# A nanobody against leafhopper CGI121

The target is CGI121, a subunit of the tRNA-modifying EKC/KEOPS complex, from Cicadellinae leafhoppers.

Target sequence: MAVVKINLFNDKTLSCVLLTSVKNTSFLKKQLITGKLKCALVKPSLIVDLFQLHIAANKSVLANSLGKLTTKSVYTEILFNLSISKNISQSLVKFGIDDTDSDLIVLSFGDDSEVADIMMQIEGEIMDMAKLEDFTNETVVCKTYKISDSELSVSSLINLVVSKISTKDFVNY

The binder is a 115-residue nanobody.

Starting sequence: QVQLQESGGGLVQAGGSLRLSCAASGSISSIYNETWYRQAPGKQREWVATMFSSDSLLYASSVEGRFTLSRDNAKNTVYLQMNSLKPEDTAVYYCNLLSAGVRYWGQGTQVTVSS

A model of the two together, with the target as the first chain:
Amino acid sequence: MAVVKINLFNDKTLSCVLLTSVKNTSFLKKQLITGKLKCALVKPSLIVDLFQLHIAANKSVLANSLGKLTTKSVYTEILFNLSISKNISQSLVKFGIDDTDSDLIVLSFGDDSEVADIMMQIEGEIMDMAKLEDFTNETVVCKTYKISDSELSVSSLINLVVSKISTKDFVNY
Amino acid sequence: QVQLQESGGGLVQAGGSLRLSCAASGSISSIYNETWYRQAPGKQREWVATMFSSDSLLYASSVEGRFTLSRDNAKNTVYLQMNSLKPEDTAVYYCNLLSAGVRYWGQGTQVTVSS
């Protein structure tokens, strides 16, 4: 299916859609900045697996339910949570799409109608989420998460990434 | 410029079926998605279903399992097959498409489902 749904804390559901050949990324960014889109638009090159998105989104939902968001919205919080940086602006620039990106992942907590409204605005092609690994840049992921060859010798890339996301607040990287 | 023409509406008894058509004509370059909305009197326009260029489909939960989108590329036409119709499906049905940064709307076709 085009839309992958992930169950989260507090009966929230995350909808995830992988898109390629997107031609209107600048327009989409403008819509995000002006609040006309309520979603996160993430670089697929930095995403190893849906579990990475699951963990970051759950952290956002939990923080929101406790009134403890670090950023302005549940969606900017996902981008912040994906990053090991404690700098908000750096995290949003690193994991959010930019004007030159033609591949993206849509993340939305909206119902089917809200997801459809987002998807209708994207001039691109939907890709099966099972193809995510074709978009991942593992070299850049390892640099971004400061993952060494020795760490990879004893654990998988996805487990290392999730571990660093989960321990961000307690460890300096 | 793109023109959209809906057709296939009408009066049907509950449990019946209709097939709506949305035919696109004019200077069509790339179609990124095609969408059906409906609007009942006194209510806000409601999303029904969307077909994307990759033939991926989304349906509103109220119609999933009963309505089916299909496409005939030779005719530049999208069909909405509506089965197991209910009185609450009564509305004007509009099609819409996104092409080359512009969203085009049809004029609508009336569907009336009697009990």

Numbering runs sequentially along each chain, not by an antibody scheme. The site comprises the target's helix from D112 to Q121, the loop from I122 to I126, and nearby A2, V3, K23, N24 and F27. Initially, binder W47 rests against the helix, while binder N33, T35, Y37 and R103 gather around target M120.

Every structure and effect on binding described here comes from computation, not experiment. Each mutant is made from, and compared with, the working design, meaning the best so far.

## The loops around the target's E123

Q: What's the likely effect of S54A with G101F?

A: Likely a large loss in binding. Binder S54 in CDR2 only grazes target I126, while G101 in CDR3 hydrogen-bonds through its backbone to target E123. The mutant has no reliable pose. A bulky ring replacing flexible glycine may disturb that bond, though either substitution could be responsible.

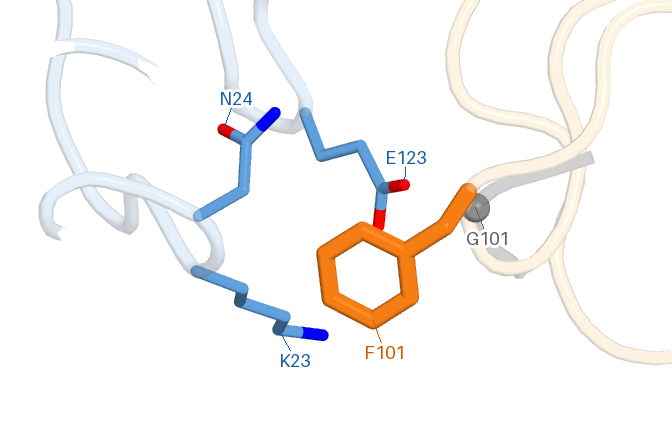
G101F near target K23, N24 and E123, with the old side chain gray, the new one orange and target residues blue. Dashes in these pictures mark polar contacts in a single prediction; the text counts only contacts that most of the models share.

Q: Does Y32G with S53G undermine the working design?

A: No, it is predicted to keep pace, and is not retained. Removing the CDR1 tyrosine costs a hydrogen bond to target K23 and most packing on E123 and G124, while binder position 53 stays marginal. Binder W47 loses some helix contact, but N33 gains a hydrogen bond to the target's I122 backbone, perhaps compensating.

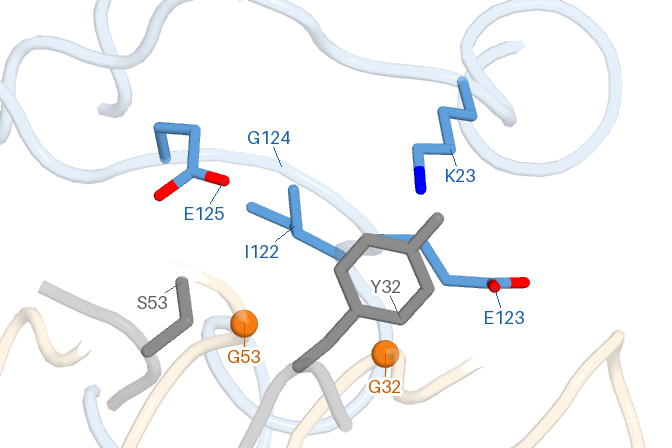
Y32G and S53G beside target K23, E123, G124 and E125.

Q: Is the Y32T, L57F, Y59D mutant a predicted gain, loss or neutral change?

A: A large loss, with no dependable pose. Binder Y32 has just appeared dispensable, and L57 in CDR2 has no steady contact. Y59 lightly brushes target D112, so an aspartate there might be repelled, but the contacts leave the cause unsettled.

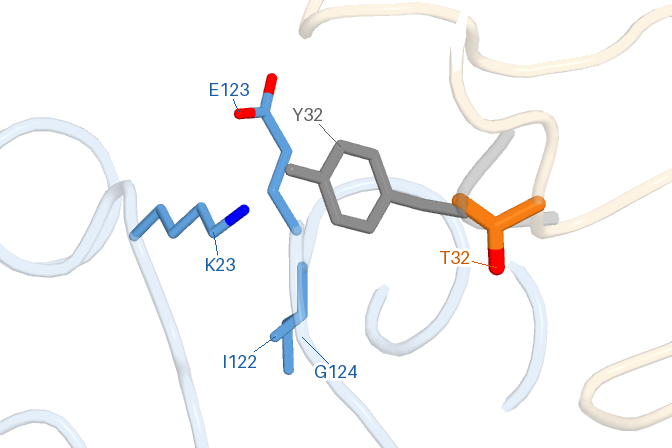
Y32T laid onto the earlier pose, near target K23, E123 and G124.

Q: How are N33D and L58I likely to affect binding?

A: Likely a large loss, leaving no convincing pose. Binder N33 hydrogen-bonds to the target's M120 backbone, and aspartate lacks the amide that can donate such a bond. Isoleucine's different branching could also spoil the packing of binder L58 on target V3.

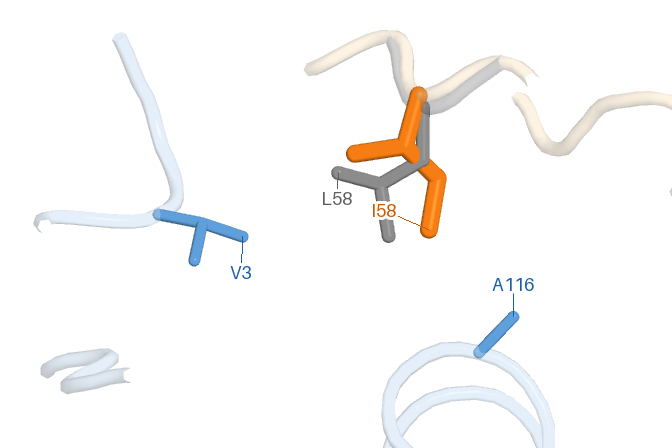
L58I laid onto the earlier pose, near target V3 and A116.

## The hydrophobic patches at the target's F27 and I126

Q: Do I31S, F52Y and L98F undermine what the working design does well?

A: No, they are predicted to build on it, and all three are kept. In CDR2, Y52 preserves packing on target M119 and I126 and adds a hydrogen bond to the M119 backbone, plausibly through its hydroxyl. In CDR3, F98 reaches target F27, M120 and Q121, a good setting for an aromatic ring, whereas leucine packed on E123. Binder S31 merely skims target K23. The pose shifts and other contacts change, so the credit cannot be divided.

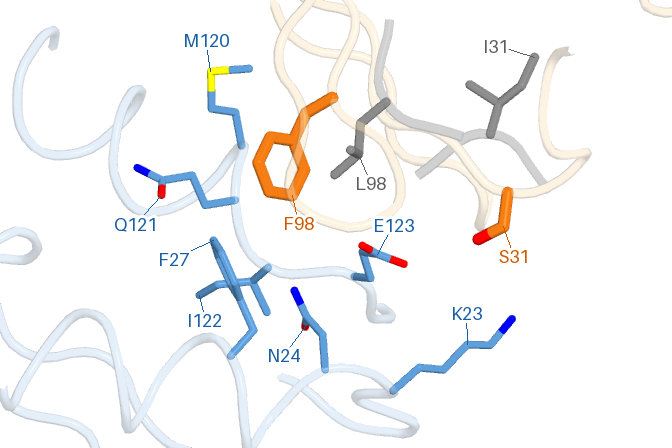
L98F and I31S with target K23, F27, M120, Q121 and E123.

Q: Does S56V with G101N count as a predicted gain, loss or neutral change?

A: A gain, and both carry forward. Binder position 101, only loosely in contact since the shift, now hydrogen-bonds to target N24, packs on F27 and bonds through its backbone to E123. Asparagine's small amide seems well matched to this partly polar spot. Binder V56 keeps serine's contact with target I126 but offers a more hydrophobic surface.

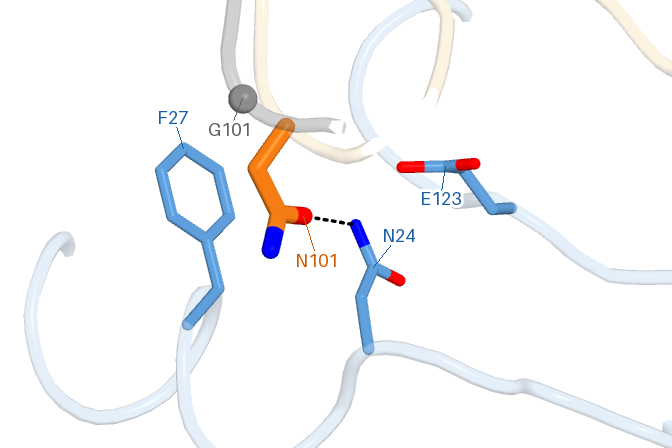
G101N beside target N24, F27 and E123.

Q: What's the likely effect of V56M, F98L and N101Y?

A: Likely a large loss, and no pose can be trusted. The substitutions remove the binder's ring against target F27 and M120, replace the amide bonded to N24, and lengthen the side chain facing I126. Like phenylalanine earlier, tyrosine may be too bulky at binder position 101.

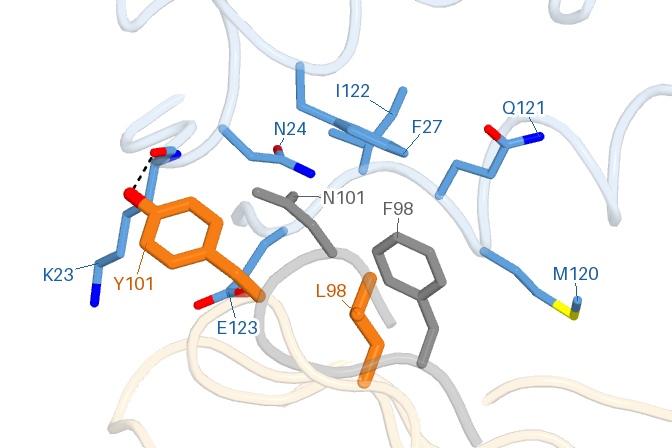
F98L and N101Y near target N24, F27, M120 and E123.

## CDR3 and the backbone around the target's M120

Q: Does S99N undermine the working design?

A: Yes, severely, according to the prediction, which yields no reliable pose. This CDR3 serine makes only glancing contact with target E123, too little to explain the result. An effect on the loop's shape is possible.

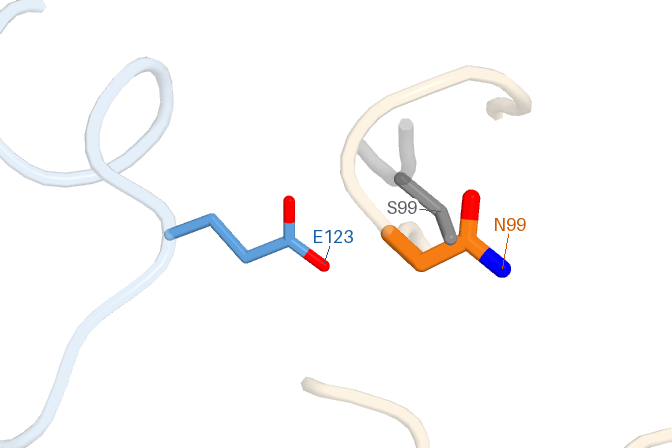
S99N beside target E123.

Q: Is N33W with S99N a predicted gain, loss or neutral change?

A: A large loss, again without a credible pose. Binder N33 bonds to the target backbone at both M120 and I122, which tryptophan is unlikely to reproduce. However, S99N fares badly alone, so this mutant says little about tryptophan itself.

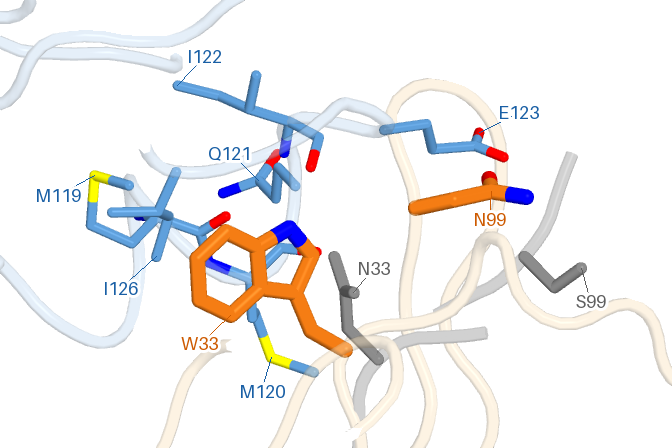
N33W and S99N laid onto the earlier pose, near target M120, I122 and E123.

Q: What are N33M, S53L and S54T likely to do?

A: Likely cause a large loss. Binder M33 packs on target M119, M120 and I126 but gives up both backbone hydrogen bonds. L53 gains packing on target A2 and I126, and T54 has no steady contact. The pose shifts, parting binder F98 from target F27 and bringing binder D55 near the like-charged target D128. The new hydrophobic contacts apparently cannot offset these costs.

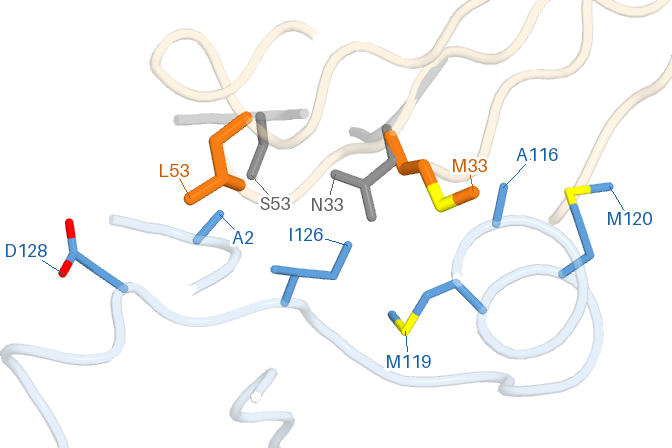
N33M and S53L near target A2, M119, M120 and I126, with the old binder laid onto the new pose.

Q: Do V56T, N101S and R103E undermine the working design?

A: Yes, a large loss is predicted, with no trustworthy pose. Binder R103 forms a salt bridge with target D117, which glutamate would turn into repulsion. Serine may be too short to reach target N24, and threonine puts a hydroxyl against hydrophobic I126. Any of these could contribute.

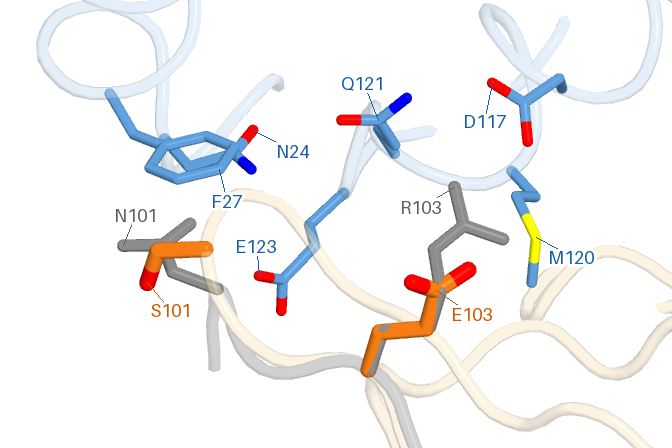
N101S and R103E laid onto the earlier pose, near target N24, F27, D117 and E123.

Q: Is S99Q a predicted gain, loss or neutral change?

A: A gain, and it joins the working design. Like serine, glutamine only grazes target E123, so the contacts offer no explanation. Since the shorter asparagine fares so poorly here, neither size nor an amide group alone accounts for it.

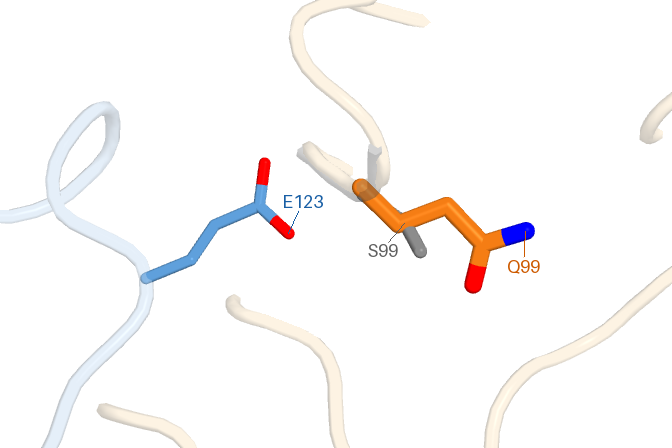
S99Q beside target E123.

## CDR2, CDR3 and the rim of the interface

Q: What's the likely effect of Y32R, A100S and V102Q?

A: Likely a gain, and all three are kept. Binder positions 32 and 102 have no steady target contact before or after, and position 100 retains its backbone hydrogen bond to target E123. Binder Y52 adds packing on target M120, so the benefit may be indirect.

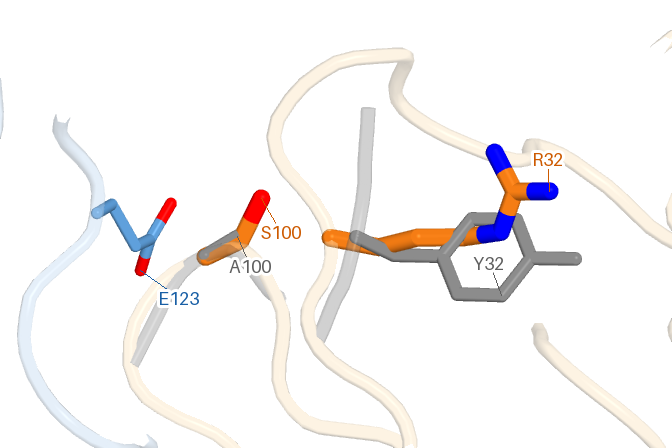
A100S and Y32R with target E123.

Q: Do S31Y, Y52V and V56M undermine the working design?

A: Yes, by a wide predicted margin. Binder Y52, now hydrogen-bonded to the target's A116 backbone, covers M119, M120 and I126; valine keeps only the I126 contact. Binder Y31 gains packing on target K23, and M56 still meets I126. Losing the tyrosine at 52 is the most plausible cause, though it is not isolated.

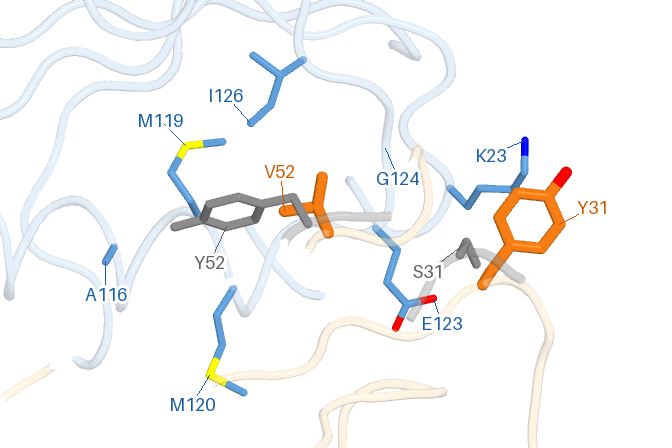
Y52V and S31Y with target K23, A116, M119, M120 and I126.

Q: Does Y52L with N101R count as a predicted gain, loss or neutral change?

A: A large loss. Binder L52 packs on target M119 and M120 but loses I126 and the A116 hydrogen bond. R101 keeps contact with target F27 but bonds to neither N24 nor E123. Binder N33 also loses both backbone bonds, suggesting that packing alone cannot replace this polar network.

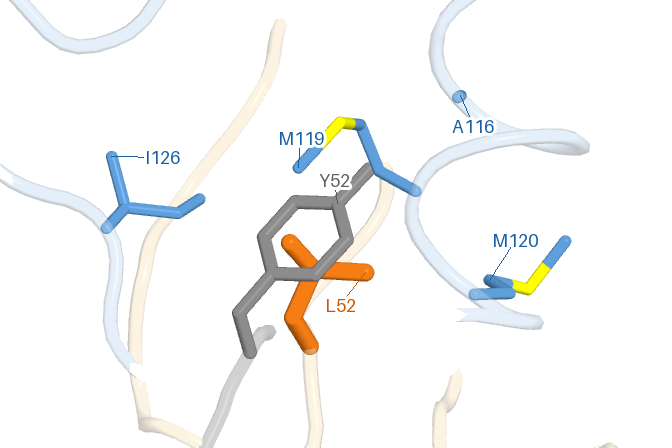
Y52L beside target A116, M119, M120 and I126.

Q: How are L97E, F98I and S100D likely to affect binding?

A: Likely a loss. Binder I98 still packs on target M120 and Q121 but no longer reaches F27 or E123. D100 keeps its backbone bond to target E123 while placing a like charge beside it, and position 97 still just brushes M120. Binder N33 also loses its bond to target I122. Reduced packing and repulsion may both matter.

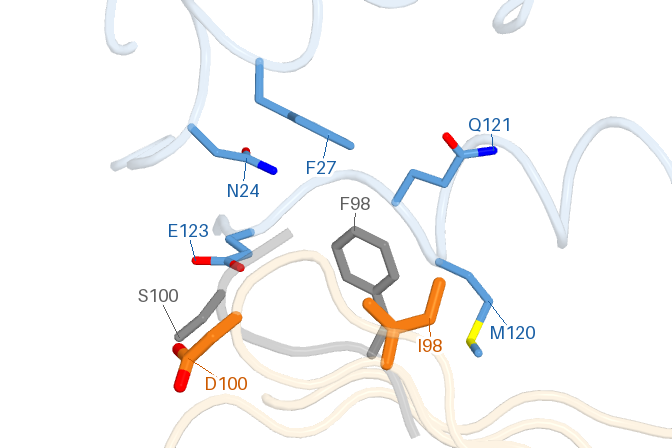
F98I and S100D with target F27, M120, Q121 and E123.

## The whole interface

The best design carries I31S, Y32R, F52Y, S56V, L98F, S99Q, A100S, G101N and V102Q. It is predicted to bind far better than the start, with a confidently modelled interface.

Final sequence: QVQLQESGGGLVQAGGSLRLSCAASGSISSSRNETWYRQAPGKQREWVATMYSSDVLLYASSVEGRFTLSRDNAKNTVYLQMNSLKPEDTAVYYCNLFQSNQRYWGQGTQVTVSS

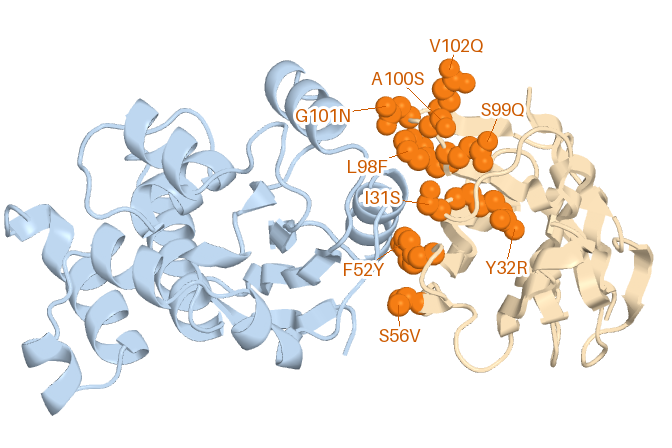
The final complex, with the target pale blue, the binder pale orange and side chains that differ from the start as orange spheres.

The predictions favor hydrophobic packing around the target's M119, M120, I126 and F27, combined with hydrogen bonds to its exposed backbone. On the binder, that means tyrosine at 52 to pack and bond, phenylalanine at 98 to span F27 and M120, and valine at 56 against I126. W47 on the helix and L58 against target V3 and M119 extend the packing.

Among the binder's polar residues, the predictions favor asparagine at 33 for the target's M120 and I122 backbone, asparagine at 101 for N24, and arginine at 103 opposite D117. Binder serines 53 and 54 bond to the target loop's backbone, while the backbone at 100 and 101 holds target E123. Glutamine is preferred at binder 99, for unclear reasons.

The predictions disfavor asparagine at binder 99. With less certainty, because these substitutions come in groups, they also disfavor replacing N33, aliphatic residues at 52 or 98, bulky residues at 101, and acidic side chains near the target's D117 or E123.